# Changes to a minibinder against a Vibrionaceae FtsK gamma domain-containing protein

Target sequence: MNHDDLMMKLEQREQRILNQVVVGLSEREVFGTSAIQRLCRIGYNFARRIVELGVSEGLFCSVNDYQFSLTEQGKALSEKIKNQQKQPL

Starting design: SLAEIIRSQAEEYLYSLGEDDSDEERLLALIQAVREIVESAKKEMPGVSPEQVKSEIEKTFKSDGISPDDIKIALSFASFFMNQ

Every structure and outcome below reflects how a prediction model saw the interface, and none was measured in a laboratory.

## E12D

Predicted binding was unchanged by E12D, and the starting sequence remained the working design. In binder helix 1, E12 had rested against target G43. The shorter aspartate kept that contact and added hydrogen bonds to the backbone of target Y44 and N45 and to the N45 side chain. Contacts with target M1, H3 and L6 were lost elsewhere, which may have offset the new bonds.

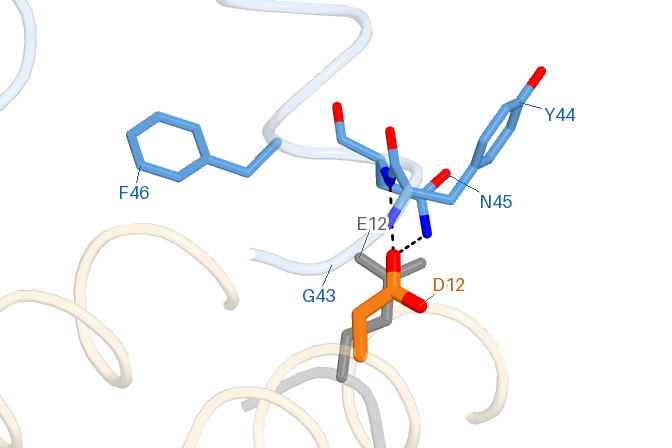
E12D beside target G43, Y44, N45 and F46, with the old side chain gray, the new one orange and target residues blue. Only one of the repeated predictions is pictured each time, with dashes for its possible hydrogen bonds; some don't hold up in repeat predictions, and the text doesn't count them.

## F80Y

The F80Y mutant ranked level with the working design and was set aside. Both rings, on binder helix 4, lay against target H3 and M7, and the added hydroxyl found no new partner.

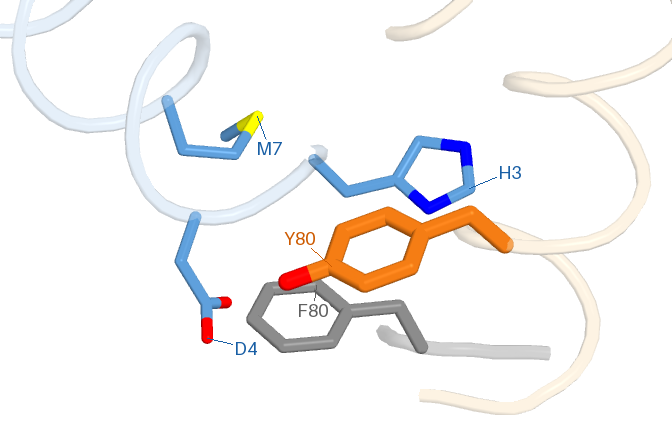
F80Y with target H3, D4 and M7.

## E12Q/R35Y

E12Q/R35Y brought a large predicted loss. Binder Q12 only grazed target I42, G43 and Y44. In binder helix 2, R35 had touched target L10 and R49 and formed a salt bridge with E14, whereas tyrosine held no lasting contact. The bridge from binder E39 to target R49 also disappeared. Losing these charge pairs may have mattered, but neither change was tested alone.

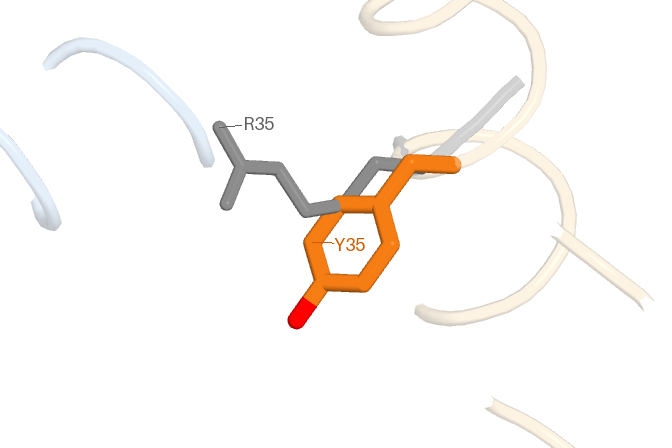
R35Y, with the old binder laid onto the new pose and no target residue near enough to draw.

## E24R/L28M/S76Q

This mutant ranked far worse, and the model could not place it confidently. Binder E24 had paired with target K9, L28 had nestled among target K9, L10 and R13, and S76 had hydrogen-bonded to target H3. An arginine facing K9 could be repelled, though without a reliable pose the cause remained open.

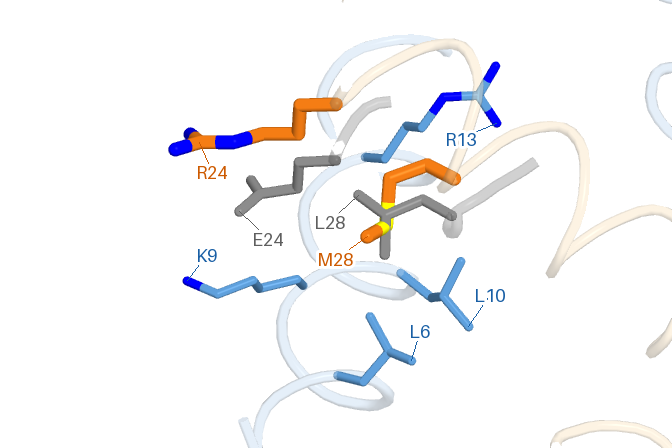
L28M and E24R with target L6, K9, L10 and R13.

## E12F/L28I/S76A

Predicted binding was sharply reduced by E12F/L28I/S76A, again with no trustworthy pose. The changes removed polar groups near target G43 and H3 and put a β-branched residue at binder position 28. Both this mutant and the previous one replaced L28, hinting that leucine's shape suited that site, but both also altered other contacts.

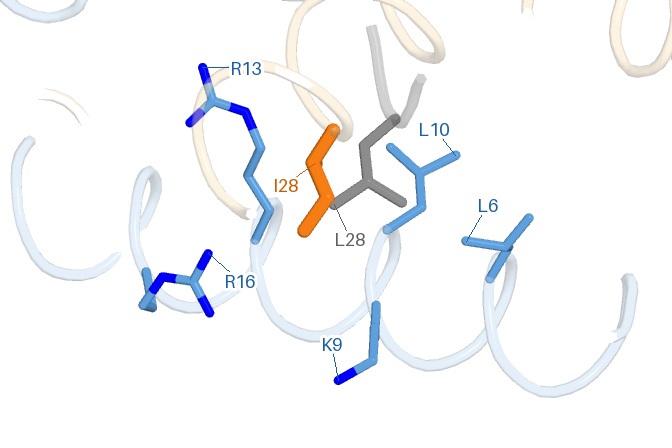
L28I with target L6, K9, L10, R13 and R16.

## E12D/F77W/F80Y

E12D/F77W/F80Y ranked better and became the working design. Binder D12 again hydrogen-bonded to the backbone and side chain of target N45. On helix 4, F77 had covered target M1, H3 and L6, while the larger tryptophan covered H3, L6 and M7. Binder Y80 retained only the H3 contact. Since E12D and F80Y had each been neutral, W77 probably contributed, either by itself or in combination with them.

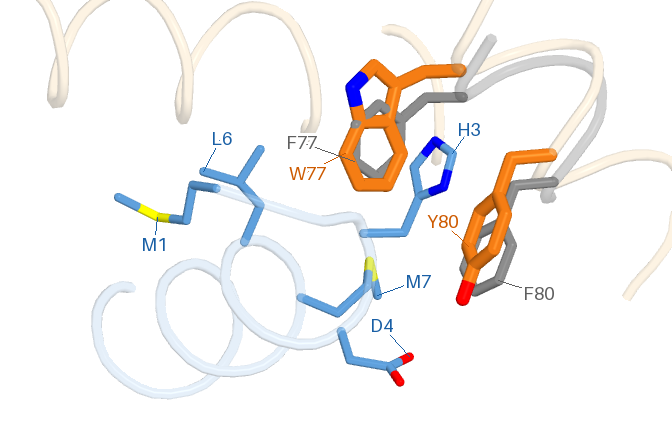
F77W and F80Y with target M1, H3, D4, L6 and M7.

## Q9L

Q9L left predicted binding unchanged and was not kept. Glutamine and leucine at this site in binder helix 1 both leaned on target N45, suggesting that the contact did not need an amide.

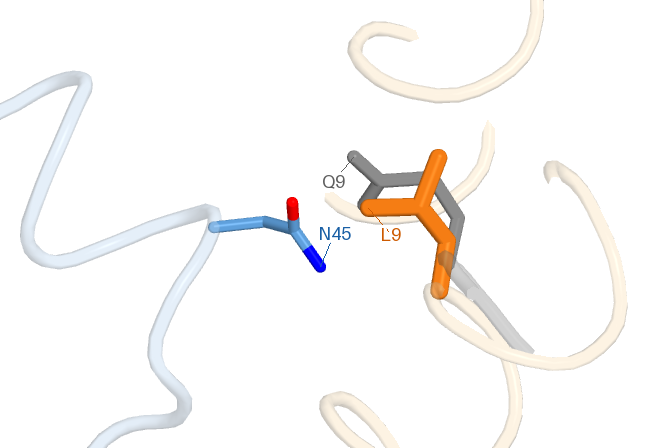
Q9L beside target N45.

## Q9Y/Q32M

A large predicted loss followed Q9Y/Q32M. Binder Y9 still touched target N45. In helix 2, Q32 had lain against target F46, and methionine reached L10 and R49 as well, while the salt bridge between binder E39 and target R49 was lost. Methionine may have disturbed that arginine, although the bulky tyrosine could also have been responsible.

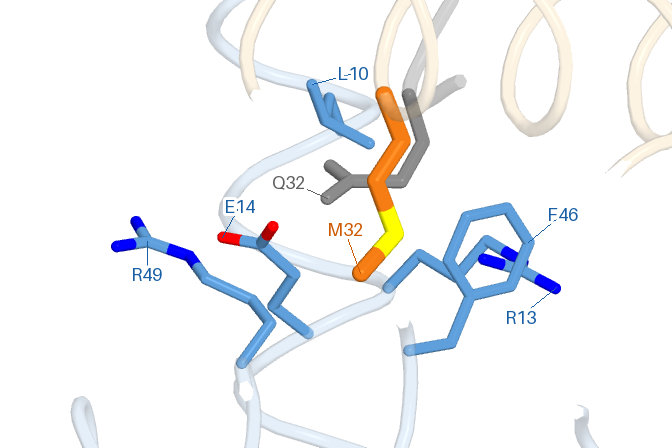
Q32M with target L10, R13, E14, F46 and R49.

## Q9L/A29I

With Q9L/A29I, predicted binding was improved, and both changes entered the working design. Binder L9 kept the contact with target N45. Because Q9L alone had been neutral, the gain pointed to A29I in helix 2, perhaps together with L9. The contacts did not explain it, as isoleucine, like alanine, only brushed target R13.

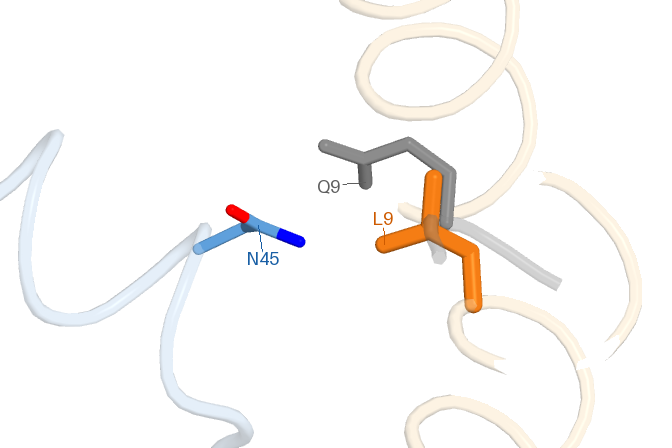
Q9L beside target N45.

## D21S

D21S gave a predicted gain and was carried forward. Neither residue at this binder loop position held a steady contact with the target. Elsewhere, binder S8 gained a hydrogen bond to target N45, and D12 regained its bonds to that residue, while contacts with target R16 and L10 and between binder E36 and target N45 lapsed. The effect was presumably indirect, perhaps a shift in how the loop set the two flanking helices.

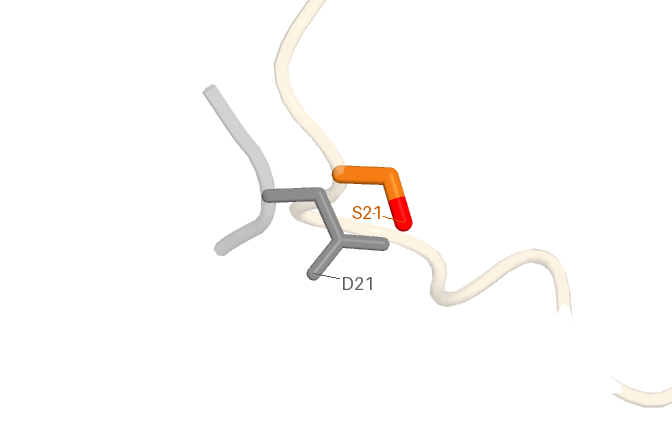
D21S, with no target residue near enough to draw.

## S16T/L17K/S40K/P50E

This mutant ranked better and replaced the working design. In binder helix 1, T16 preserved serine's hydrogen bond to the target G43 backbone and its contact with F46, and also reached I42, plausibly through the extra methyl group. Binder positions 17 and 50 had no steady target contact before or after, and K40 only skimmed target N45. Binder R35 gained packing against target M7 and L10, while E36 lost its salt bridge with target R49. No single change could be credited.

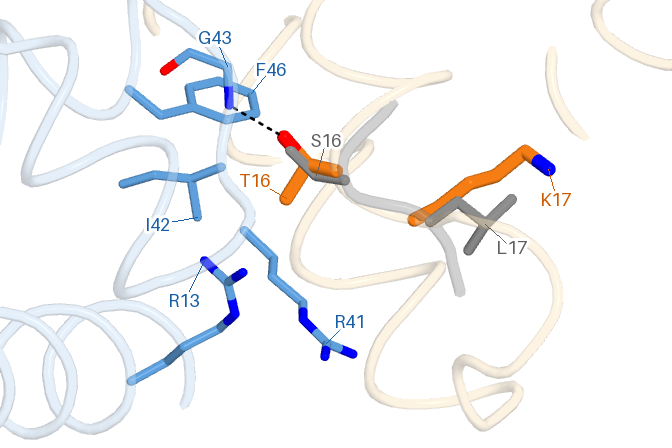
S16T and L17K with target R13, R41, I42, G43 and F46.

## T16P/E36R

Predicted binding was greatly reduced by T16P/E36R. Proline, which has no hydroxyl or backbone NH and tends to distort helices, lost all of binder T16's contacts with target I42, G43 and F46. Binder S8 and D12 also lost side-chain hydrogen bonds to target N45. Binder R36 formed a salt bridge with target E52, but gave up the F46 contact and set a positive charge beside R49. Either change could have driven the loss.

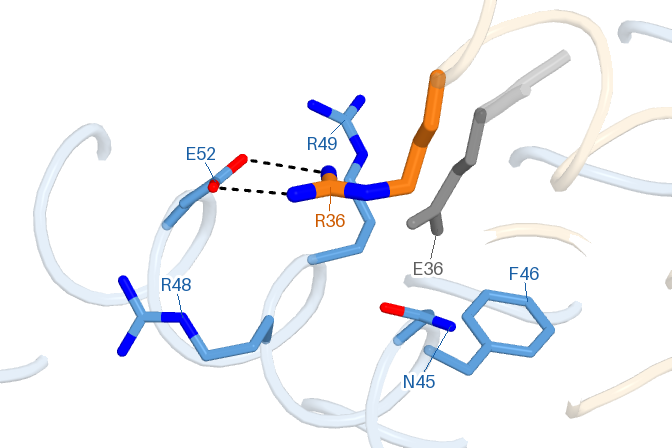
E36R with target N45, F46, R48, R49 and E52.

## I6V/M45N/S76D

I6V/M45N/S76D ranked about the same, so the working design stood. Binder positions 6 and 45 stayed off the interface. S76 no longer held a target contact, and aspartate restored a hydrogen bond to target H3. Binder E36 also recovered its salt bridge with target R49, but these additions yielded no net predicted gain.

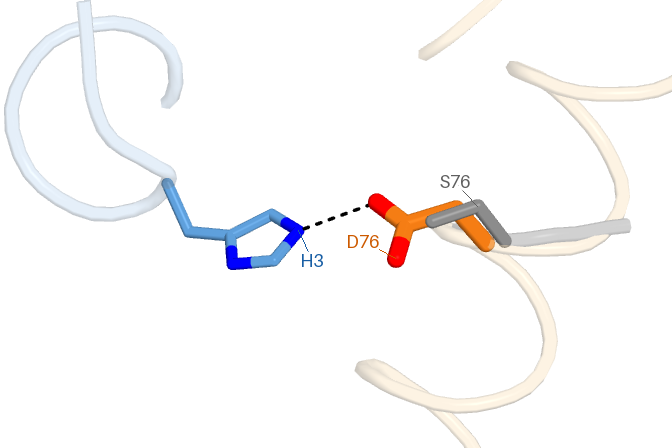
S76D beside target H3.

## E24L/I29L/R35W

Predicted binding was unchanged for E24L/I29L/R35W, which was not adopted. Binder L24 touched target K9 without the salt bridge. I29 had by now settled against target R13 and F46, and leucine kept only R13. Binder W35 packed against target R49, giving up arginine's contacts with M7, L10 and E14 but also removing the like-charge pairing with R49. Neither the K9 nor the E14 salt bridge therefore appeared essential, at least in this combination.

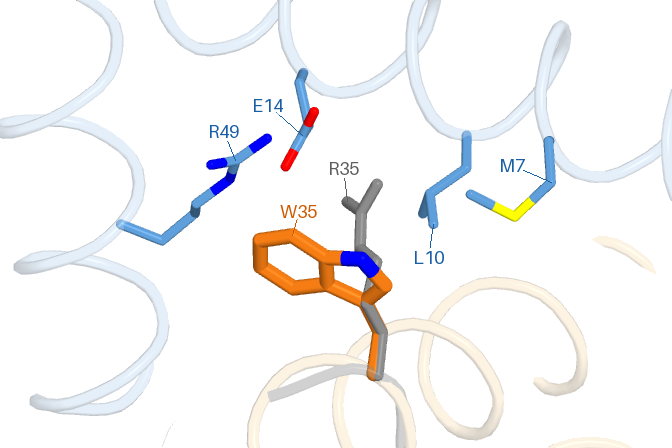
R35W with target M7, L10, E14 and R49.

## E19Q

E19Q produced neither a predicted gain nor a loss and was left out. In the binder loop, glutamate had no stable partner, whereas glutamine touched target R41. That peripheral contact apparently added little.

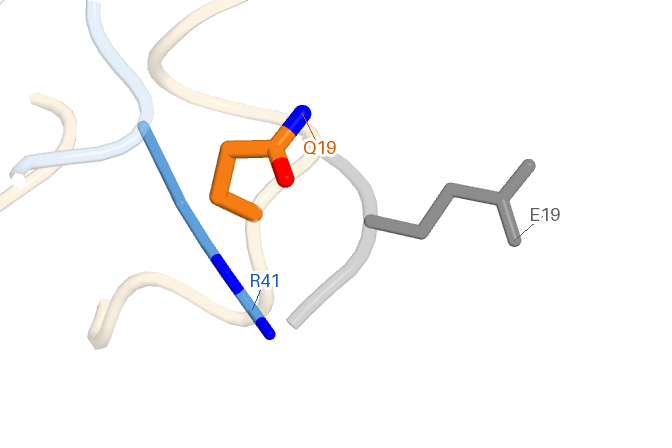
E19Q near target R41, with the old binder laid onto the new pose.

## I6V/D64E/P68D

This mutant ranked alongside the working design and was not retained. The changes lay in binder helices 1, 3 and 4, and none of the old or new residues made steady target contact. Small rearrangements elsewhere, including a hydrogen bond from binder Q32 to target R13 and a lost contact with target M7, had no net effect.

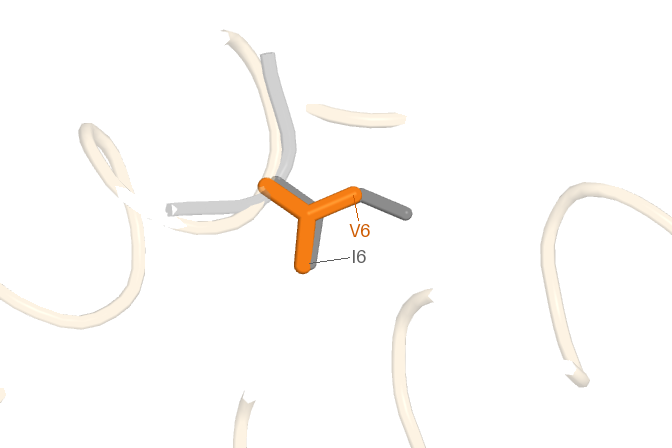
I6V, with no target residue near enough to draw.

## The final design

The best design carried Q9L/E12D/S16T/L17K/D21S/A29I/S40K/P50E/F77W/F80Y. It ranked far better than the start, and its predicted interface was confident.

Final sequence: SLAEIIRSLAEDYLYTKGEDSSDEERLLILIQAVREIVEKAKKEMPGVSEEQVKSEIEKTFKSDGISPDDIKIALSWASYFMNQ

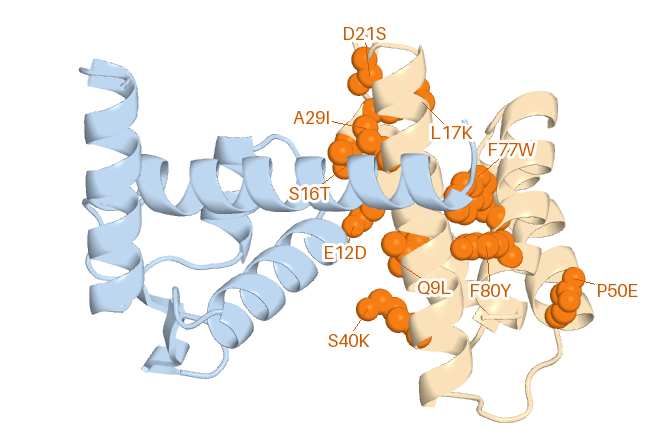
The final complex, with the target pale blue, the binder pale orange and side chains that differ from the start as orange spheres.

## What the target wants

Along target R41 to F46, the predictions favored short polar side chains on binder helix 1. Binder S8 and D12 hydrogen-bonded to target N45, D12 and T16 bonded to the target backbone, and L9 and Y15 packed alongside.

Against target L6, K9, L10, R13 and F46, the favored helix 2 presented aliphatic L27, L28, I29 and I31, with Q32 and A33 also meeting F46. Around these, binder E24, E25 and E39 paired with target K9, R13 and R49, and R35 with target E14, although positions 24 and 35 tolerated hydrophobic residues in one mutant. Target H3, L6 and M7 were covered by aromatic residues on helix 4, namely W77, Y80 and F81.

The predictions disfavored mutants that replaced binder L28, placed glutamine or phenylalanine at 12 or proline at 16, put arginine at 24 or 36 near the target's positive charges, or contained R35Y or Q9Y/Q32M. Each of these losses involved several changes, so the individual warnings remain tentative. Extra contacts at the rim did little for predicted binding, while a loop change outside the interface improved it.